Editing a nanobody against a Vibrio DUF3630 family protein

The target is a DUF3630 family protein from Vibrio: MTSPCIVTMDLHRYLAEQERLDSVLDALDSITKEVTEDLLHYNEVRIGSQRWAFDDVLSVAFETEEFCDICKALAQSTTEPERFLAQRTRYQYMIEAAAEALASTLAERIFHLRKHGGYYHD

The starting nanobody, numbered sequentially, is: QLQLVESGGGLVQAGGSLRLSCTASGSSLGGGWFRQGPGKEREFVASITGSGGRTYYADSVKGRFTISRDNAKNTLYLQMNSLKSEDTAVYYCAALTMSSDLRLTYHWGKGTRVTVSS

Predicted complex (target, then binder):
Amino acid sequence: MTSPCIVTMDLHRYLAEQERLDSVLDALDSITKEVTEDLLHYNEVRIGSQRWAFDDVLSVAFETEEFCDICKALAQSTTEPERFLAQRTRYQYMIEAAAEALASTLAERIFHLRKHGGYYHD
Amino acid sequence: QLQLVESGGGLVQAGGSLRLSCTASGSSLGGGWFRQGPGKEREFVASITGSGGRTYYADSVKGRFTISRDNAKNTLYLQMNSLKSEDTAVYYCAALTMSSDLRLTYHWGKGTRVTVSS
Repeated sequence: MTSPCIVTMDLHRYLAEQERLDSVLDALDSITKEVTEDLLHYNEVRIGSQRWAFDDVLSVAFETEEFCDICKALAQSTTEPERFLAQRTRYQYMIEAAAEALASTLAERIFHLRKHGGYYHD
Repeated sequence: QLQLVESGGGLVQAGGSLRLSCTASGSSLGGGWFRQGPGKEREFVASITGSGGRTYYADSVKGRFTISRDNAKNTLYLQMNSLKSEDTAVYYCAALTMSSDLRLTYHWGKGTRVTVSS
């Protein structure tokens, strides 16, 4: 009697914790998608007194040598339409990846703010 | 740091197919494939965003290659069909991560060789 109950309690606690973790991850993914779309559409994202916009996406992208190389290649390909289009594709990827990267980091801050009732002072 | 391990390369005849895999030691925010042929600079092949919502391809591989990801396995795939001799290269996996201080880091695998014979 008590032994089966103890095993059942341990399994129930494990399953409940997994469900809680999945719920948090789903919320973070949803917030990440919302913020990514806002940043890519030139909307401001506000977190307490902090504001984030597309210029921050560019700042993040410029932290990589790859993005710097893309920008240099774009400048060097002004007379070659096919090369320009190829570099534009790399640019688009880096911008969207940088936006998703920034959004993922901000999502944790937004999730915590929403969990504690938001950031508000009378 | 993130470790990336490519696999699936090898020798294949023109017109054949290969599937490359790239397994990461942890989560990433997006990834892609680059290649470097003999005596050439590394060039972009394909990429996919972290969410998997958008894919990008070099014009030379559009319609022949398909990038995908399995986030549960931290794995990127590159399905290569209708292979040509000009696809011969070392294929490198790349992935992006961001630290809590908002530094974006690009990680590279060691590469897997693909040789397409006529």

All structures and binding changes here are computed predictions, not experimental observations.

Round 1 tries Ser28→Thr. The starting nanobody has no reliable placement on the target, so Ser28 has no assignable contacts. Flag this edit as probably looser than the parent, according to the prediction. The variant cannot be placed reliably either, leaving no contacts to explain the drop.

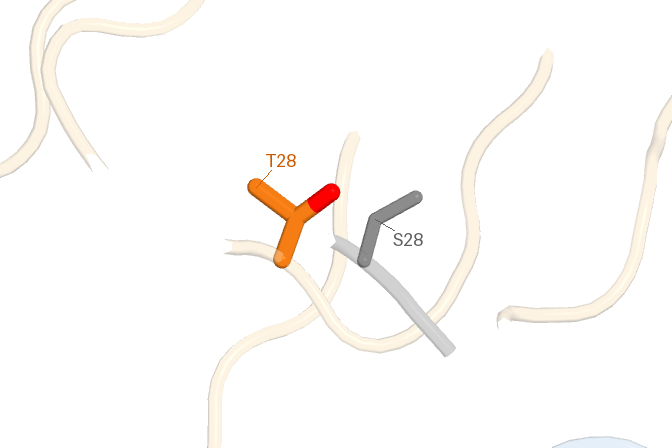
Ser28→Thr, with the old side chain gray and the new one orange; target residues, blue in these close-ups, are too distant to appear here. The close-ups each come from a single predicted structure, whose polar contacts are dashed; only those that persist from model to model count as bonds in the text.

Round 2 tries Met98→Ile, again with no known partners for the old residue. The predicted binding outlook is neutral, and the parent stays. Ile98 does settle against target Ala101 and Thr105, plausible company for a hydrophobic side chain, but this brings no clear gain.

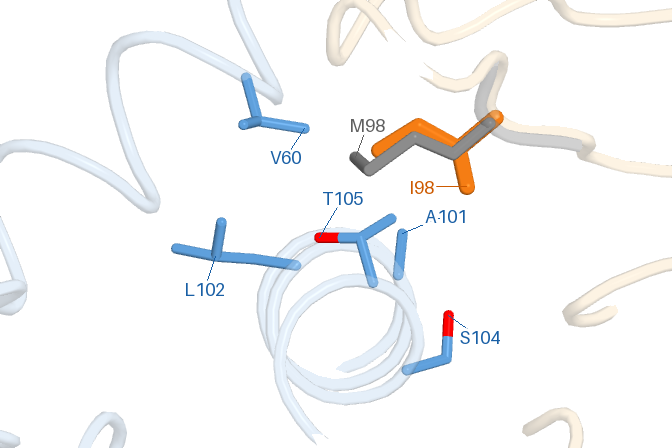
Met98→Ile beside target Val60, Ala101, Leu102, Ser104 and Thr105.

Round 3 makes Ser100→Asp, at another binder position without defined contacts. The computed consequence is weakened binding. The binding arrangement remains uncertain, so there is no structural basis for blaming the added negative charge in particular.

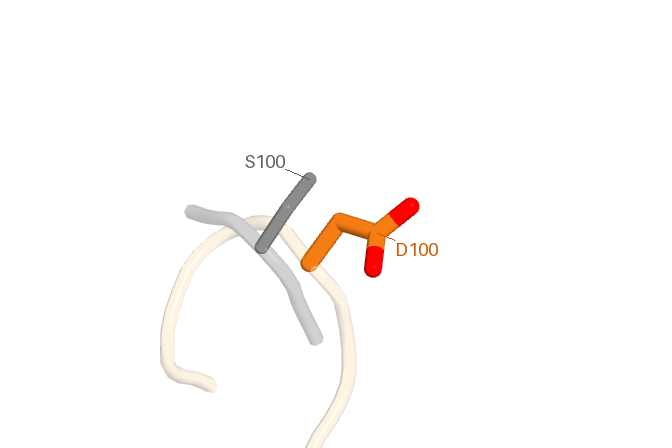
Ser100→Asp, with no target residue near enough to draw.

Round 4 makes Gly52→Arg, replacing a glycine whose partners are likewise unknown. Once the edit is introduced, the modelled interaction strengthens, and this variant becomes the parent. Arg52 forms a salt bridge with target Glu96 and a backbone hydrogen bond to target Glu100. A long, positive side chain probably helps locate the nanobody on this acidic helix face.

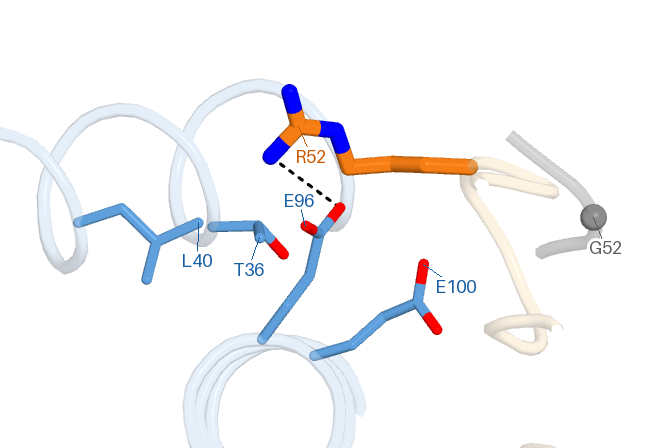
Gly52→Arg near target Thr36, Leu40, Glu96 and Glu100, with the old binder overlaid on the new pose.

Round 5 tries Leu96→Lys, where the leucine only grazes target Tyr93 and Ala97. The variant is predicted to bind far less avidly than the parent. It no longer docks convincingly, perhaps because a charged amine is costly to place against this largely nonpolar patch.

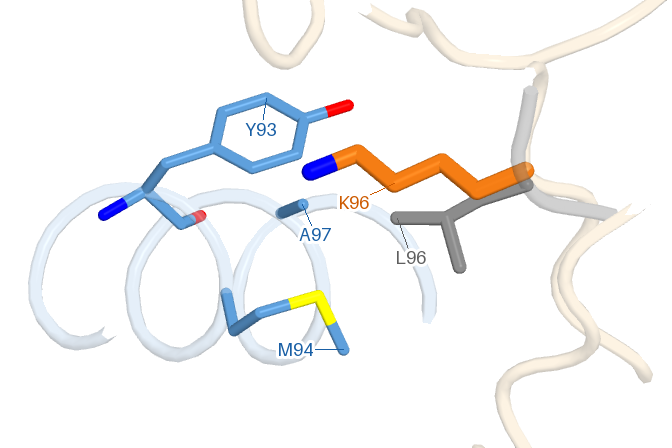
Leu96→Lys overlaid on the parent's pose, near target Tyr93, Met94 and Ala97.

Round 6 tries Met98→Phe. In the current parent, the methionine rests against target Val60, Ala101 and Leu102. For this edit, predicted binding is much lower, and no dependable complex emerges. Isoleucine was tolerated here, albeit in an earlier parent, so the trouble may be the bulk and rigidity of the ring.

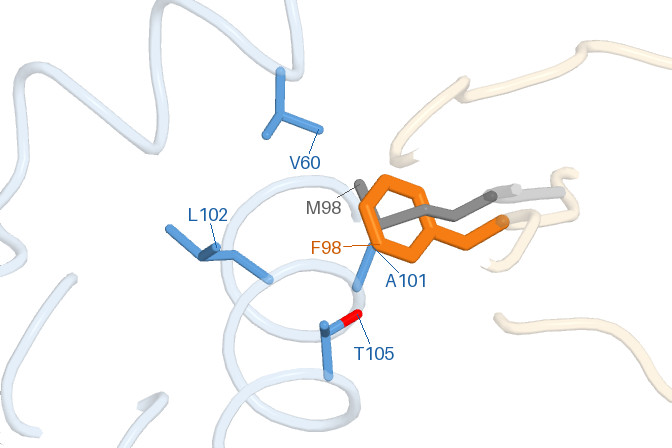
Met98→Phe beside target Val60, Ala101, Leu102 and Thr105.

Round 7 makes Ser51→Arg. The serine lies against target Glu100 and shares a backbone hydrogen bond with it. The prediction flags this one as probably looser than the parent. Its placement is too uncertain to show why, but a nearby glutamate is evidently not enough to make arginine useful.

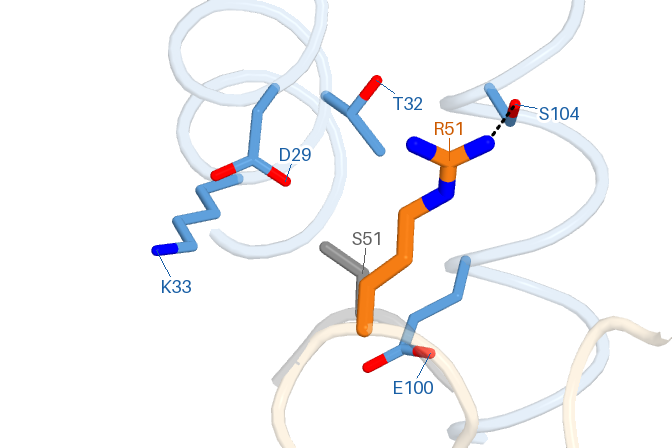
Ser51→Arg among target Asp29, Thr32, Lys33, Glu100 and Ser104.

Round 8 tries Tyr56→Arg. The tyrosine contacts target Thr89, Gln92 and Tyr93 and hydrogen-bonds to target Glu96. The computed binding outlook is negative, with no well-defined docking. Arginine could in principle pair with the glutamate, but it probably cannot reproduce the ring's fit along the helix.

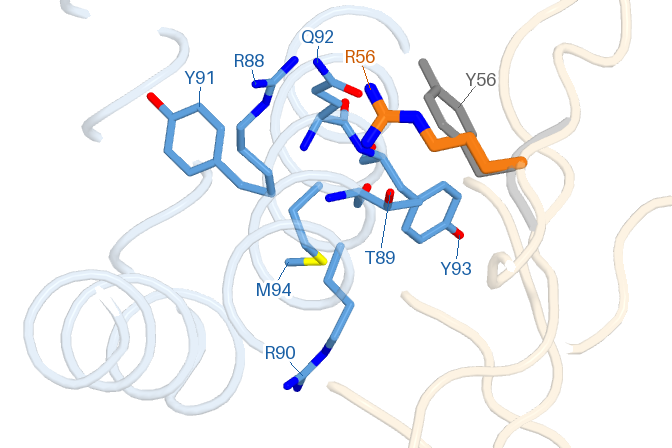
Tyr56→Arg overlaid on the parent's pose, along target residues Arg88 through Met94.

Round 9 makes Ser51→Tyr, replacing the same serine that touches target Glu100. The predicted consequence is strengthened binding, and Tyr51 joins Arg52 in the parent. The tyrosine keeps the backbone hydrogen bond and packing with target Glu100, and also reaches target Thr32 and Ser104. Its ring likely covers surface that serine is too short to reach, offering a broad aromatic face that arginine lacks.

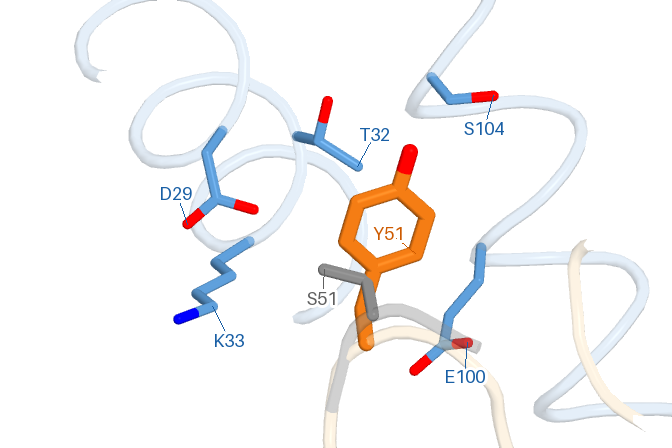
Ser51→Tyr among target Asp29, Thr32, Lys33, Glu100 and Ser104.

Round 10 tries Leu96→Asn, with the leucine now nestled against target Tyr93 and Met94. Once asparagine is introduced, the modelled interaction weakens sharply and the nanobody's placement becomes unreliable. Together with the lysine result, this suggests that the site needs a hydrophobic side chain, since even an uncharged polar one fares badly.

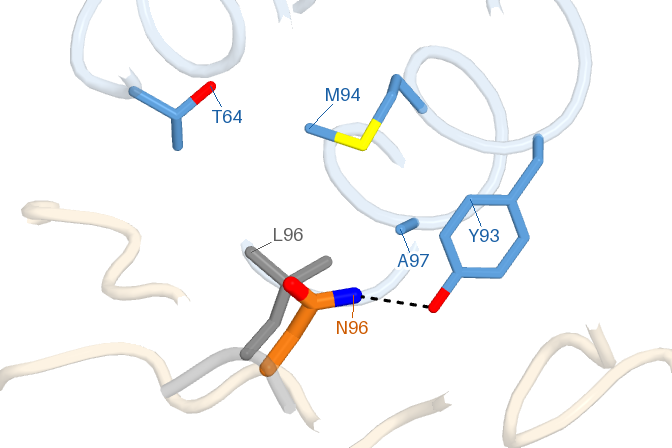
Leu96→Asn near target Thr64, Tyr93, Met94 and Ala97.

Round 11 tries Tyr106→Glu, where the tyrosine leans on target Glu66 and Met94. This variant is expected to bind much less avidly than the parent. There is no trustworthy complex to inspect, but losing the ring and bringing a negative charge next to target Glu66 are both plausible costs.

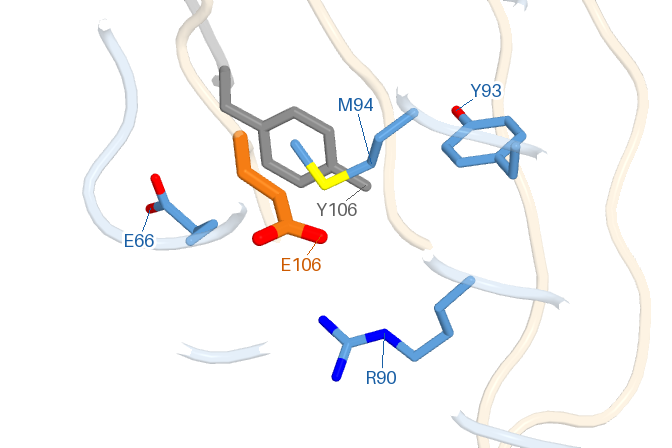
Tyr106→Glu near target Glu66, Arg90, Tyr93 and Met94.

Round 12 makes Gly50→Lys. The glycine has a backbone hydrogen bond to target Glu100. For this edit, predicted binding is much higher, and Lys50 is carried forward with Tyr51 and Arg52. The lysine shows only the same hydrogen bond, so its contacts do not explain the gain. Longer-range attraction to the acidic surface or a less floppy loop could contribute.

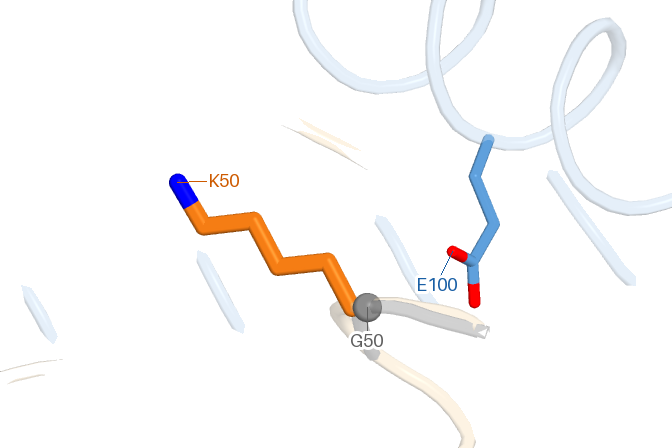
Gly50→Lys beside target Glu100.

Round 13 tries Gly31→Leu, at a glycine that makes a backbone hydrogen bond to target Tyr93. The prediction flags it as probably far looser than the parent. Leu31 merely brushes that tyrosine, and the hydrogen bond is gone. Elsewhere, binder Arg54 loses its salt bridge to target Glu96, while binder Arg52 gains contact with target Leu40. Making room for leucine may shift the interface.

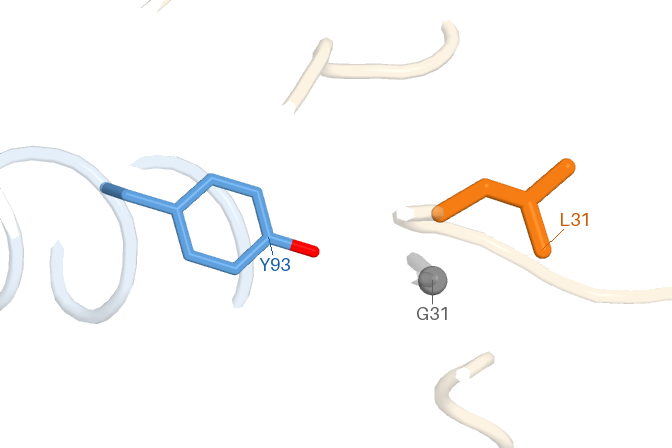
Gly31→Leu beside target Tyr93.

Round 14 tries Tyr51→Asn. The tyrosine now spans target Asp29, Thr32, Glu100 and Ser104. The predicted binding outlook is strongly negative. Asn51 retains only the packing and backbone hydrogen bond with target Glu100, and binder Arg42 loses its salt bridge to target Glu66. With serine, arginine and asparagine all trailing tyrosine, the ring's wider coverage seems to be what matters.

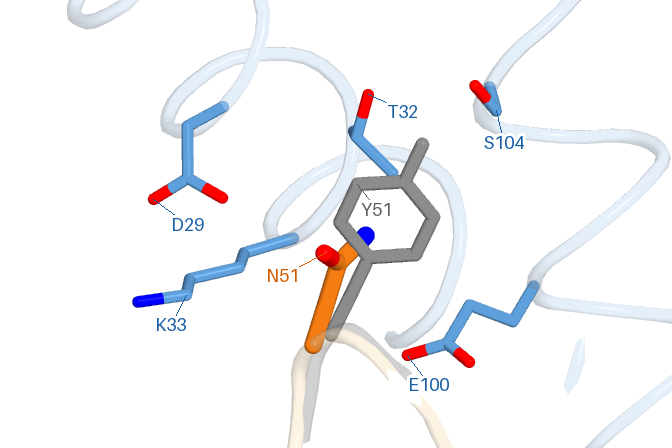
Tyr51→Asn among target Asp29, Thr32, Lys33, Glu100 and Ser104.

Round 15 makes Leu102→Phe in the binder, where the leucine touches the target's Trp52, Leu102 and Thr105. The computed consequence is roughly preserved binding, and the parent keeps leucine. Phenylalanine holds those contacts and adds target Leu106 and Arg109. The site seems to have room for a ring, though the extra contact earns no clear benefit.

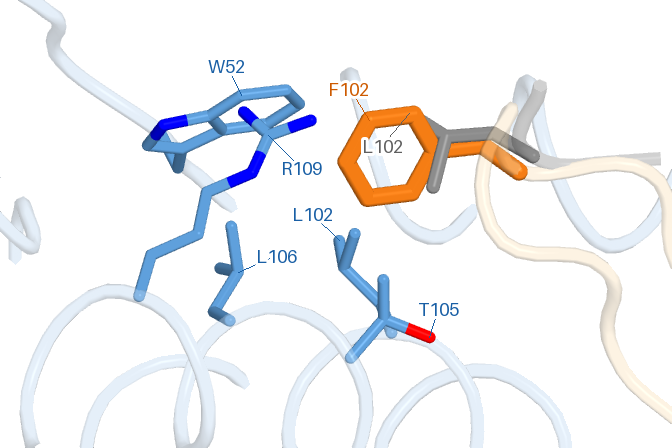
Binder Leu102→Phe near target Trp52, Leu102, Thr105, Leu106 and Arg109.

Round 16 tries Thr49→Phe. The threonine sits against target Tyr93 and Glu96 and hydrogen-bonds to the latter. Once phenylalanine goes in, the modelled interaction weakens greatly, leaving no credible docked arrangement. The edit removes a hydroxyl and probably crowds a spot suited to a small residue.

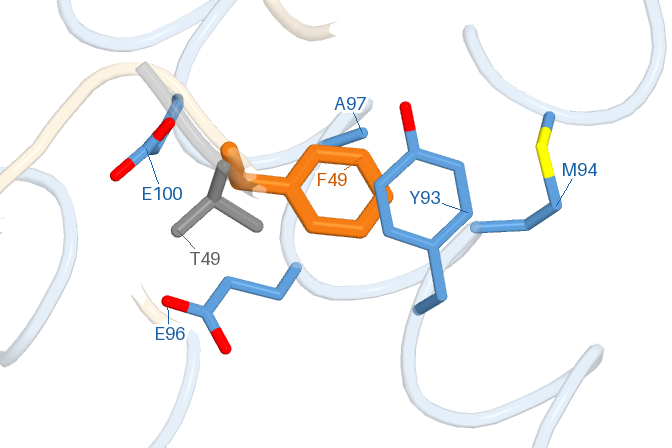
Thr49→Phe overlaid on the parent's pose, near target Tyr93, Met94, Glu96, Ala97 and Glu100.

The best design overall combines Gly50→Lys, Ser51→Tyr and Gly52→Arg. It has a confidently modelled interface and is predicted to bind far better than the starting nanobody: QLQLVESGGGLVQAGGSLRLSCTASGSSLGGGWFRQGPGKEREFVASITKYRGRTYYADSVKGRFTISRDNAKNTLYLQMNSLKSEDTAVYYCAALTMSSDLRLTYHWGKGTRVTVSS

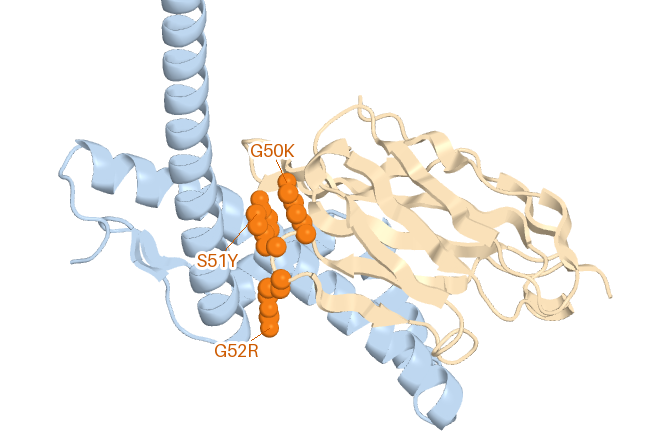
The final complex, with the target pale blue, the binder pale orange and the side chains changed from the start as orange spheres.

For this target, the predictions favor positive charge and hydrogen bonding around the acidic helix face bearing Glu96 and Glu100. In the final design, binder Arg52 bridges to target Glu37 and Glu96, binder Arg54 also pairs with Glu96, and binder positions 50 to 52 make backbone hydrogen bonds with target Glu100. Placement matters: lysine is favored at 50 and arginine at 52, but tyrosine between them. Nearby, the predictions favor keeping the binder's Gly31, small polar Thr49 and aromatic Tyr56, all of which meet target Tyr93.

They also favor hydrophobic cover for target Val60, Met94, Ala101 and Leu102, supplied by the binder's Leu96, Met98, Tyr106 and either leucine or phenylalanine at 102. The binder changes to avoid, on these predictions, are polar or charged residues at 96, an acid at 106, arginine at 51 or 56, a small polar residue at 51, and added bulk at 31, 49 or 98.